# Reading an Interface One Swap at a Time: A Nanobody Against Polynucleotide Kinase

Our target was polynucleotide kinase, the enzyme that adds phosphate to the 5′ ends of nucleic acids. The binder was a nanobody, and we changed it a little at a time, always working from the best version so far, which I'll call the reference. The structures and the shifts in binding were both computed, judged by how a structure prediction model rated the interface, and nothing was measured at the bench.

The target chain: MSKWGGRRAARLRAATLEAYGTTCHLCGRPGADSADHLIPRALGGPDTLDNLRPAHLACNQRRGTGATGHQVTVVCGPPAAGKTTFIHEHAKPGDVVIDFDALAVALQLPGASTHDHPDGVPHVAAAARTAAIAAATGPRGRARVWLVDTQPTPKRLGSYRARGWRVVTIDPGRDVVMARMGERPPRALEAVARWYDGVEQVATPSSDPSRDW

The starting nanobody: QVQLVESGGGLVQAGGSLRLSCAVSGRIFSGSVIGWFRQAPGKEREFVATILWDDDLTLYADSVKGRFTISRDTAKNMVFLQMNSLKIEDTALYYCAVNNGPTYTLTRGHSAYDYWGQGTQVTVSS

Predicted structure:
């Protein structure tokens, strides 16, 4: 991989700022003074204007491989896979955990179900999840982040990887998941089937709030 | 191609400990997972534990959680299973297996694992 630096990097930085302005694409504030790769060089991203955007040097450096305390791990897997337990076993005090169901419960009175939310709650929880992701993974985020995303679309999965986020799937197997489901409602069983079989039209709440549904 | 050789099995008293090793020959790709499975006589092959090769993220069967620890040494191309507080029902032939490729999936489904060792016997006596 060719070295990023020197006169070439300076020319591309200047060209990037000229082409796209000085609004930092990472934080949205003016005063960007560097060029950031949309697809990281570590993932094969080219040093071209279509793959460069303005960023503050500080914001760009916080995203670099040397930035400490800002690791994002996306945890995927079917319902009842044990994603929360997995996170608790690997997360440390101070880590931020972003989980749609946990947010939905927090928005309701005490004793709310973790898996069966009243009709008005999912929309608000999805908005809260989106805001939490933006805040935790933006330039002011200092904590490691654990993001629960049960079944990301291929586009969503590609976006996570392009950002350099770690993506891990927990699959304890259908038999284990089904044993853990026990007395759960029929739509939870349909969600498991969707995850393992790819069954269309499974009635499962979307875990991808960027799709606006 | 990847080949796996297990070692460290043997006879041990209930309550005792044993450490299994899995030596992997060949290249293990980023995103691969390496796991331990076991099979007792007359039973189906059972998942024990799995670990992501390029990170210490793990998944355990409920029956061994808290007693067994999977680990790996990427420099030596090895995976280990530390088995503590052994029970008679842990008696089995233990297999090391790898799902070699960029899957990043911690799975207990044995059909997802491409390459298997020949196994090492663990016998727990009372």
């Amino acid at each position: 991989m060719s070295k990023w630096g020197g006169r070439r990097a300076a020319r591309l930085r200047a060209a990037t700022l000229e082409a796209y302005g000085t609004t930092c694409h990472l934080c949205g504030r003016p005063g960007a003074d560097s060029a950031d790769h949309l697809i990281p060089r570590a993932l094969g991203g080219p040093d071209t204007l279509d793959n460069l955007r303005p960023a503050h040097l500080a914001c760009n450096q916080r995203r670099g491989t040397g930035a400490t305390g800002h690791q994002v791990t996306v945890v995927c897997g079917p319902p009842a896979a044990g994603k929360t337990t997995f996170i608790h076993e690997h997360a440390k005090p101070g880590d931020v955990v972003i989980d749609f169901d946990a947010l939905a419960v927090a928005l309701q009175l005490p004793g709310a179900s973790t898996h069966d939310h009243p009709d008005g709650v999912p929309h608000v929880a999805a908005a809260a999840r989106t805001a939490a992701i933006a805040a935790a993974t933006g330039p002011r985020g200092r904590a490691r982040v654990w993001l629960v995303d049960t079944q990301p679309t291929p586009k969503r999965l590609g976006s996570y990887r392009a950002r350099g986020w770690r993506v891990v799937t927990i699959d304890p197997g259908r038999d284990v998941v089904m044993a853990r489901m026990g007395e759960r409602p029929p739509r939870a069983l349909e969600a498991v089937a969707r995850w393992y079989d790819g069954v269309e039209q499974v009635a499962t709440p979307s875990s991808d709030p960027s799709r606006d549904w | 191609q990847v080949q796996l050789v297990e070692s460290g099995g043997g006879l041990v008293q209930a309550g005792g400990s044993l450490r299994l090793s899995c030596a992997v020959s060949g290249r293990i790709f980023s995103g691969s997972v390496i796991g331990w499975f076991r099979q007792a006589p007359g039973k189906e092959r059972e998942f024990v534990a799995t670990i992501l090769w390029d990170d210490d993220l793990t998944l355990y069967a409920d029956s061994v959680k808290g007693r067994f620890t999977i680990s790996r040494d990427t420099a030596k191309n090895m995976v280990f299973l530390q088995m503590n507080s052994l029970k008679i029902e842990d008696t089995a032939l233990y297999y090391c297996a790898v799902n070699n490729g960029p899957t990043y999936t911690l799975t207990r489904g044995h059909s997802a694992y491409d390459y298997w060792g020949q196994g090492t016997q663990v016998t727990v006596s009372s």

Residue numbers simply count along each chain as shown, rather than following an antibody scheme.

The modelled site centered on a target strand, Arg166 to Asp171, flanked by helical residues such as Phe86, Glu89, His90 and Arg180. The binder's CDR3 ran along that strand: the backbones of Tyr104, Leu106 and Arg108 hydrogen-bonded with those of Thr169 and Asp171. Leu106 also reached Phe86, Val168 and Ile170. From CDR2, Leu57 sat among Phe86, His90, Trp146, Arg166 and Val168. Around the edges were charge pairs, binder residue first: Asp55 with Arg166, Asp62 with Arg180, and Lys65 with Glu89.

## 1. L57Q and T58L

The first candidate carried two neighboring CDR2 swaps. Leu57 filled the greasy spot just described, while Thr58 gave a backbone hydrogen bond to the target's His90.

Once L57Q and T58L were introduced, the modelled interaction between binder and target weakened badly, so the reference stayed put. The model could not settle on a way to dock this candidate, which leaves no new contacts to read. A likely factor was glutamine's polar side chain replacing a greasy one, though the pair was never separated.

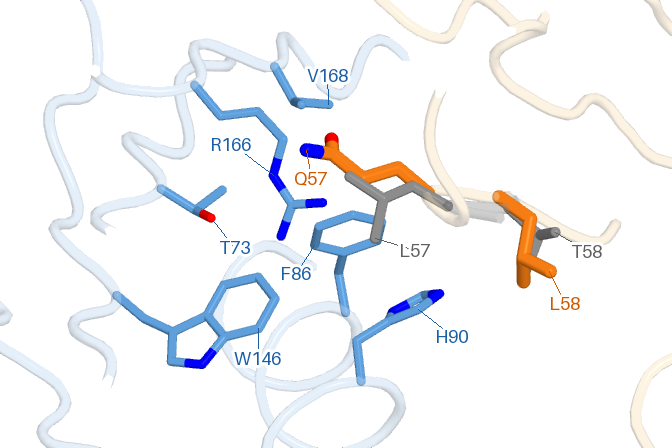
L57Q and T58L laid onto the earlier design's pose, old side chains gray and new ones orange, with target residues including Phe86, His90, Trp146 and Val168 in blue. These views use one predicted model apiece and draw its polar contacts as dashes; some don't hold up in repeat predictions, and the text doesn't count them.

## 2. L57M, T58I and L106T

Next came three swaps. Two revisited Leu57 and Thr58. The third changed Leu106 in CDR3, which touched Phe86, Val168 and Ile170 and paired through its backbone with Thr169 and Asp171.

For this triple variant, the interface with the target was predicted to bind far worse, and the reference was kept. Again no dependable placement emerged. Threonine is smaller and more polar than leucine, so a poorer greasy contact at 106 may have contributed, but three changes at once can't be untangled.

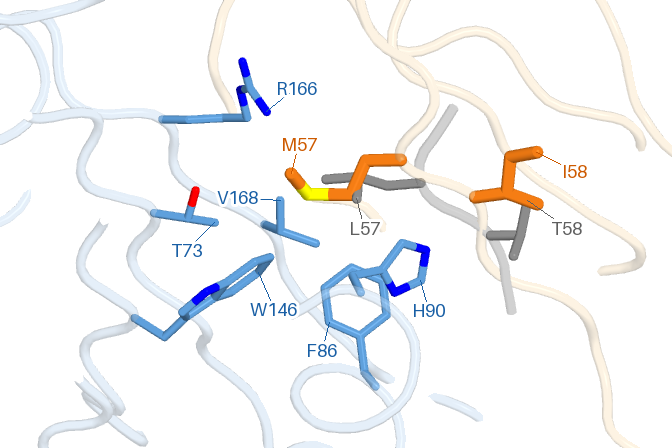
L57M and T58I in close-up, with target residues including Phe86, His90, Trp146 and Val168.

## 3. L57A

This candidate isolated position 57, trimming leucine to alanine. The old side chain still had its five target neighbors: Phe86, His90, Trp146, Arg166 and Val168.

Basically, L57A pushed predicted binding sharply downward, and the reference did not change. The docking itself became uncertain. Alanine is greasy but small, so the simplest inference is that it left too much of the space unfilled.

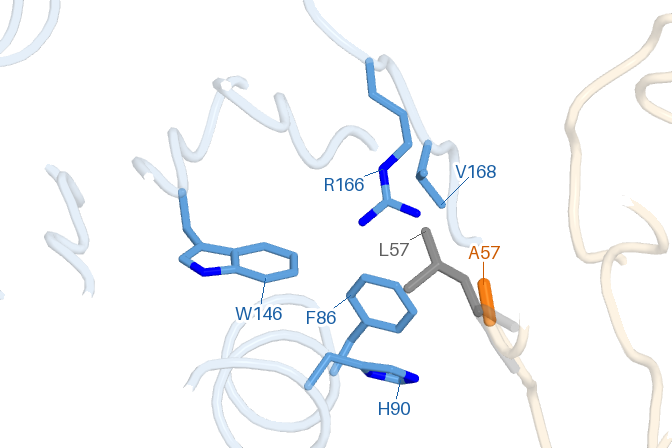
L57A in close-up, with target residues Phe86, His90, Trp146, Arg166 and Val168.

## 4. G109R

Now we moved to the far side of CDR3. Gly109 had no steady contact with the target, and the swap gave it a long, positively charged side chain.

What G109R did to binding, by the model's estimate, was strengthen it, and this candidate became the new reference. Arg109 formed a salt bridge with the target's Asp171 and also lay against Gly173, while the pose shifted somewhat. Opposite charges meeting at Asp171 offer a plausible reason for the gain.

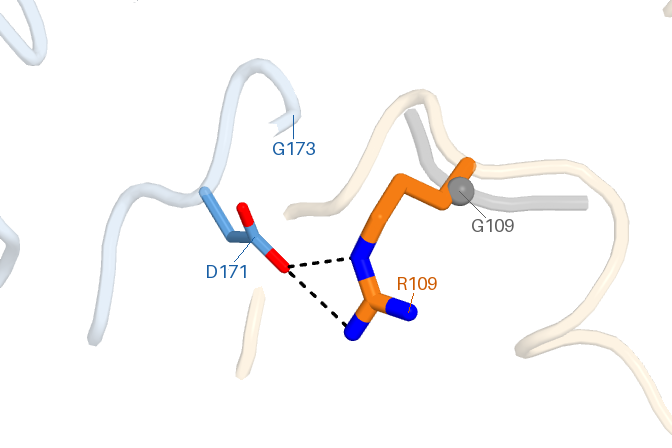
G109R in close-up, with target residues Asp171 and Gly173.

## 5. L57W and Y104F

Back to position 57, this time with a much larger side chain, plus a swap in CDR3. In the new reference, Leu57 touched Phe86, His90, Arg166 and Val168. Tyr104 contributed a backbone hydrogen bond with Thr169.

The L57W and Y104F variant was expected to show weaker binding than the running best, so the reference held. Trp57 actually touched more of the target, adding Thr73 and Trp146, and Phe104 kept its backbone bond. But Thr58 lost its bond to His90, and Thr107 lost a side-chain bond to the backbone of Asp171. Perhaps the bulky tryptophan disturbed its surroundings, though this pair alone couldn't show that.

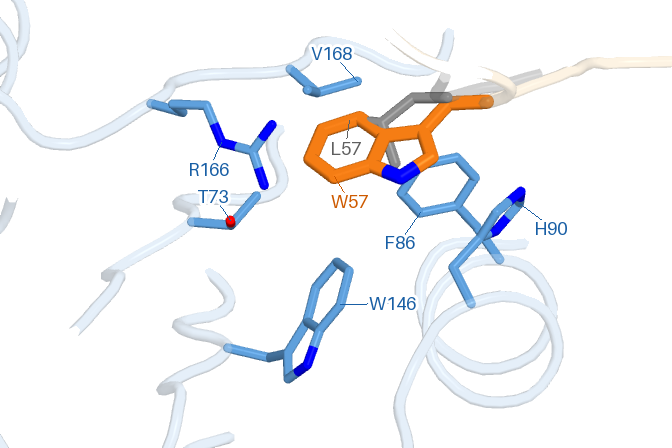
L57W in close-up, with target residues including Thr73, Phe86, His90, Trp146 and Val168.

## 6. L52R

Leu52, also in CDR2, made only slight contact with the target's Val168. The swap put a charged arginine there.

For the binder carrying L52R, the association with the target was strongly disfavored in the model relative to the running best, and the reference stood. No trustworthy docking came out. A charged side chain beside a greasy valine is a poor match, which may be part of the story.

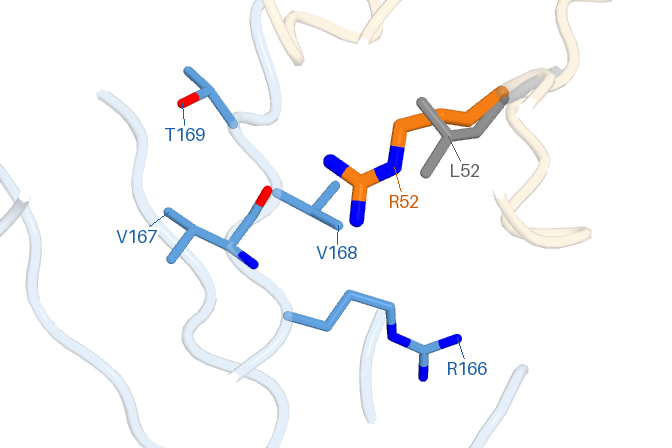
L52R laid onto the earlier design's pose, with target residues Arg166, Val167, Val168 and Thr169.

## 7. L57I, T105I and R108K

This candidate had one swap in CDR2 and two in CDR3. Leu57 kept its four neighbors, Thr105 rested on the target's Thr169, and Arg108 combined backbone pairing to Asp171 with contact to Pro172.

Once these three swaps were introduced, the predicted interaction weakened greatly, and the reference was retained. The model lost its grip on the binding mode, so there were no contacts to compare. The lysine kept the positive charge at 108, and nothing here told us which swap did the damage.

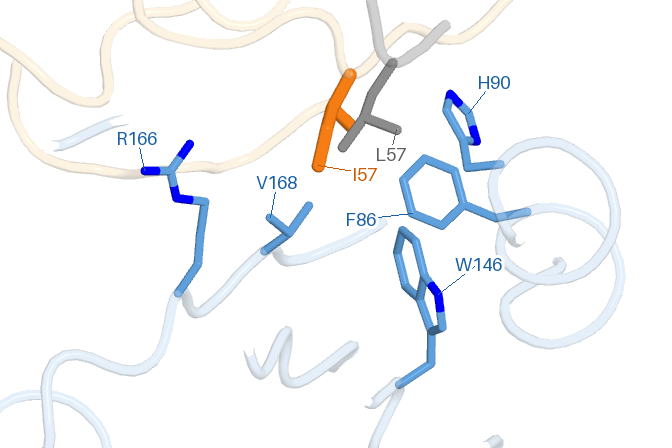
L57I in close-up, with target residues Phe86, His90, Trp146, Arg166 and Val168.

## 8. L57I

So we looked at L57I alone. Leucine and isoleucine have the same atoms and similar greasiness, and the site was the same: Phe86, His90, Arg166 and Val168.

For the L57I variant, the interface was predicted to bind far worse, and the reference remained. The pose was again unreliable. Since neither polarity nor bulk had really changed, shape is the likelier culprit: isoleucine branches closer to the backbone than leucine does.

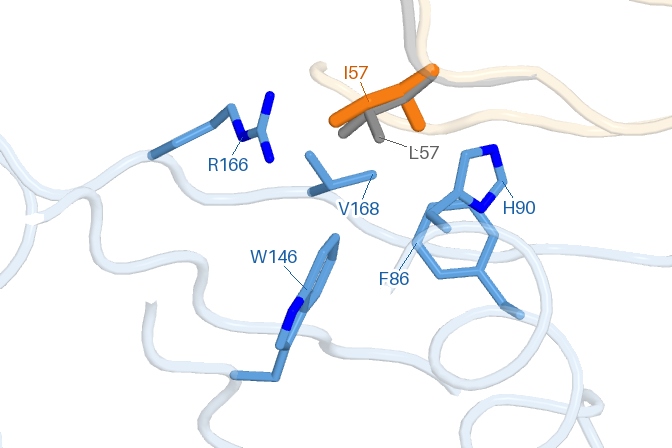
L57I laid onto the earlier design's pose, with target residues Phe86, His90, Trp146, Arg166 and Val168.

## 9. L57W

The tryptophan also got its own test, without the change at Tyr104. It replaced the same leucine, with the same four target neighbors.

Basically, L57W pushed computed binding well downward, so it was not carried forward. Trp57 again gained Thr73 and Trp146, but the pose moved, Thr107 lost its bond to the backbone of Asp171, and Arg109 let go of Gly173. More contact at one position did not mean a better interface; the large ring system may simply have been too big to fit without cost.

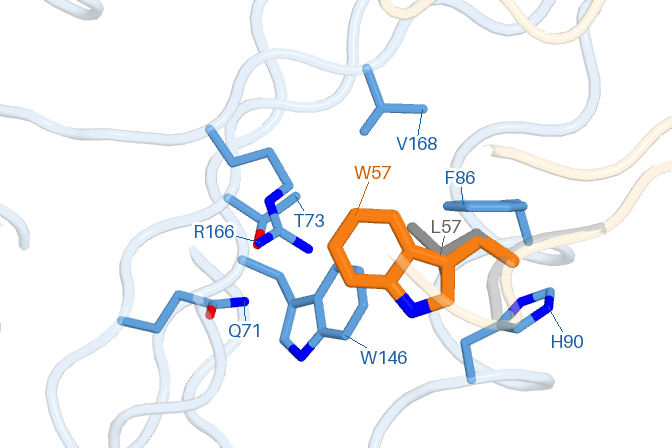
L57W with the old binder laid onto the new pose, with target residues including Gln71, Thr73, Phe86, His90 and Trp146.

## 10. L57Q and R109K

Here glutamine returned at 57, joined by a swap at Arg109, the residue that bridged to Asp171 and touched Gly173. Lysine preserved the charge there.

What L57Q and R109K did to predicted binding was weaken it severely, and the reference stayed. No firm docking was found. Polar glutamine in a greasy setting remains a reasonable suspect, but the lysine can't be cleared.

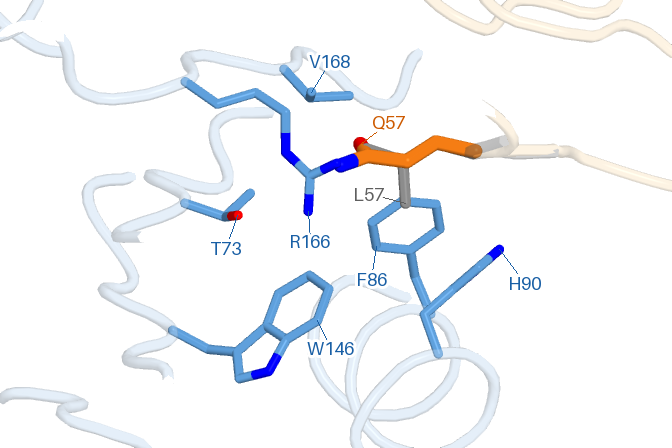
L57Q laid onto the earlier design's pose, with target residues including Thr73, Phe86, His90, Trp146 and Val168.

## 11. N99R

Asn99 sat early in CDR3, with no steady target contact. The swap introduced a longer, positively charged side chain.

The N99R variant was predicted to show stronger binding than the running best, and it became the new reference. Yet Arg99 made no steady target contact either. The pose shifted, and the contacts don't explain the gain.

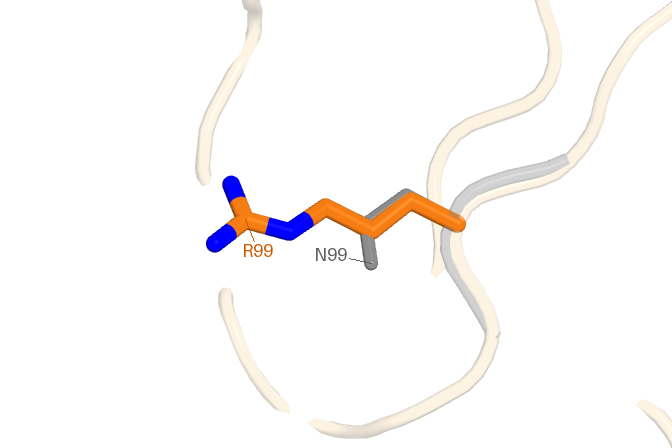
N99R with the old binder laid onto the new pose; no target residue lies close enough to be drawn.

## 12. P102I, L106I and R109Y

Three CDR3 swaps came together. Pro102 only grazed the target's Arg161, Leu106 held its greasy contacts and backbone pairing, and Arg109 had its salt bridge with Asp171.

For the binder carrying all three, the association was disfavored in the model relative to the running best, and the reference was unchanged. Ile106 kept every listed contact of the old leucine. Tyr109 touched Gly173 and bonded to the backbone of Arg174, but lost the charge pairing with Asp171. That loss may have mattered, though the swaps weren't isolated.

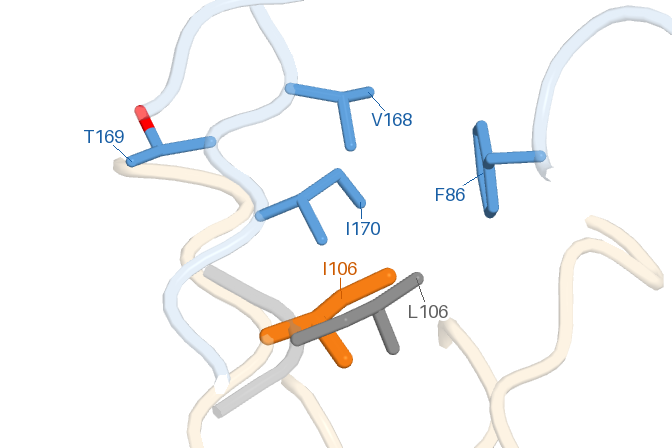
L106I in close-up, with target residues Phe86, Val168, Thr169 and Ile170.

## 13. G31T

Gly31, in CDR1, made no steady contact with the target. Threonine added a small, partly polar side chain.

Once G31T was introduced, the predicted interaction persisted essentially unaltered, and the reference was kept. Thr31 found no steady contact. Elsewhere, Tyr104 gained Arg166 and Val168, while Leu57 lost those two and Asp55 lost some contact with Arg166. These exchanges may have roughly balanced out.

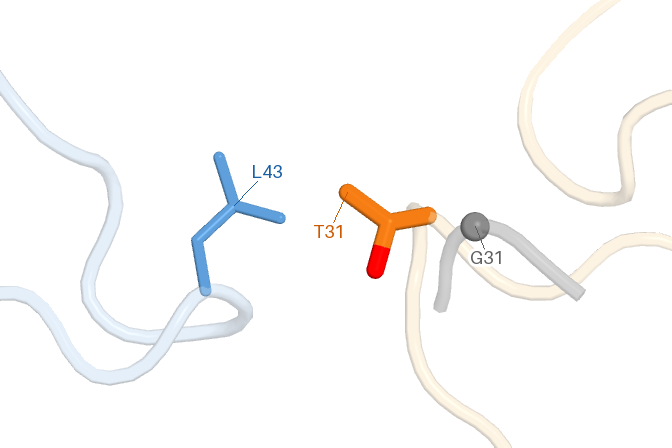
G31T in close-up, with target residue Leu43.

## 14. F29Y, S30N and T58N

This candidate paired two CDR1 swaps with one in CDR2. Phe29 and Ser30 had no steady target contacts; Thr58 still gave its backbone bond to His90.

For this triple variant, the interface was predicted to bind better, and it became the new reference. Asn30 formed a backbone-to-backbone bond with the target's Leu26, and Tyr29 came near His25 and Leu26. Asn58 kept the backbone bond to His90 and added one from its side chain. Extra polar contact is a fair inference, but the credit belongs to the group.

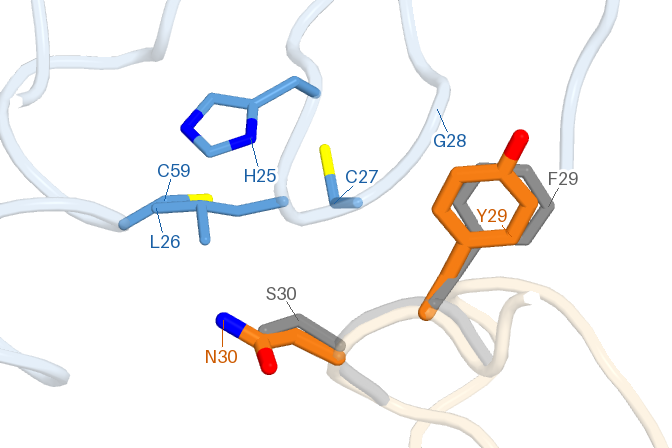
F29Y and S30N with the old binder laid onto the new pose, with target residues including His25, Leu26 and Cys27.

## 15. T103D and L106S

Two more CDR3 swaps followed. Thr103 had no steady contact, while Leu106 still touched Phe86, Val168 and Ile170 and paired with the strand.

Basically, T103D and L106S pushed predicted binding steeply downward, leaving the reference in place. The model offered no convincing pose. Serine is small and polar, a weak substitute for leucine among greasy neighbors, although the aspartate may have played its part.

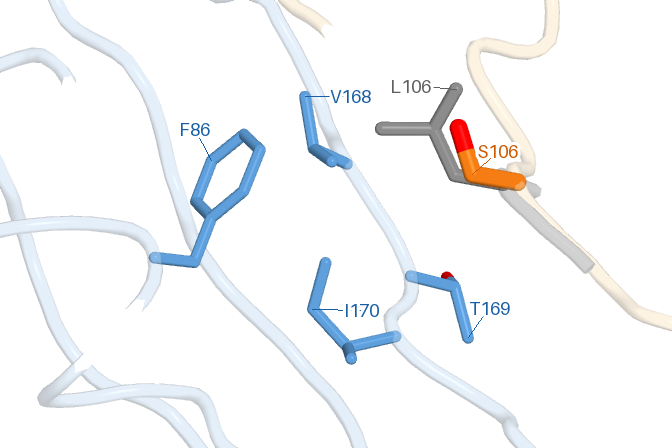
L106S in close-up, with target residues Phe86, Val168, Thr169 and Ile170.

## 16. P102E and R108A

In the current reference, Pro102 touched Cys27, Arg29 and Trp213 and gave a backbone bond to Arg29. Arg108 paired with Asp171 through its backbone and lay against Pro172, but its positive charge sat near the target's Arg180.

What P102E and R108A did to modelled binding was strengthen it, and the candidate was carried forward. Glu102 lost the proline's contacts, while Ala108 kept both the backbone pairing and Pro172. Relief of the like-charge repulsion may have helped, but the two swaps were not separated.

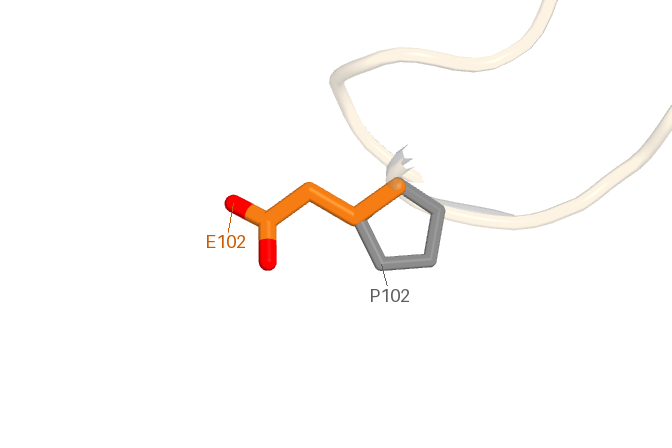
P102E with the old binder laid onto the new pose; no target residue lies close enough to be drawn.

## Where the design ended up

That last candidate was the overall best, predicted to bind far better than the starting nanobody.

The final sequence: QVQLVESGGGLVQAGGSLRLSCAVSGRIYNGSVIGWFRQAPGKEREFVATILWDDDLNLYADSVKGRFTISRDTAKNMVFLQMNSLKIEDTALYYCAVRNGETYTLTARHSAYDYWGQGTQVTVSS

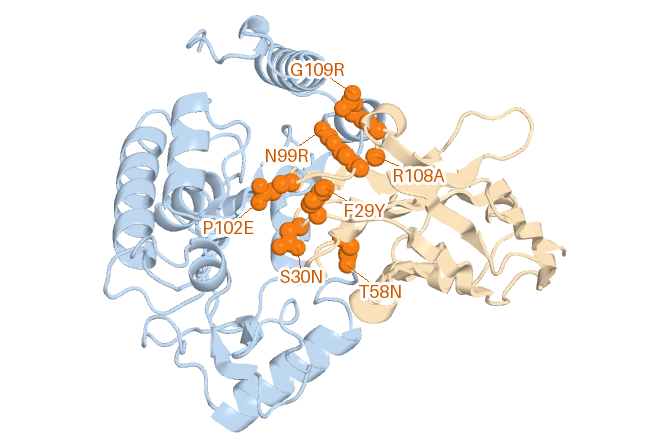
The whole final complex, target pale blue and binder pale orange, with side chains that differ from the start shown as orange spheres.

## What this target wants from a binder

The predictions favor leucine at binder position 57, beside the target's Phe86 and His90. Alanine, isoleucine and tryptophan each failed there alone, and glutamine and methionine failed in company. Greasiness isn't enough; size and shape seem to count too.

Position 106 also appears to want leucine, facing Phe86 and Ile170 while its backbone pairs with the strand. Threonine, serine and isoleucine all appeared in losing combinations, so that lesson is less certain. Arginine at 52 is best avoided.

Near Asp171, arginine at 109 helped on its own, although the final model kept the contact without a clear salt bridge. At 108, near Arg180, alanine looks promising because the backbone does the pairing, but its gain came alongside P102E. Asparagine at 58 and 30 and tyrosine at 29 were favored only as a group. Arginine at 99 helped for reasons the contacts don't reveal, and position 31 tolerated threonine.

The charge pairs made by Asp55, Asp62 and Lys65 survived to the end. They were never altered, so keeping them is sensible rather than proven. Whether any of these nanobodies truly binds remains unknown.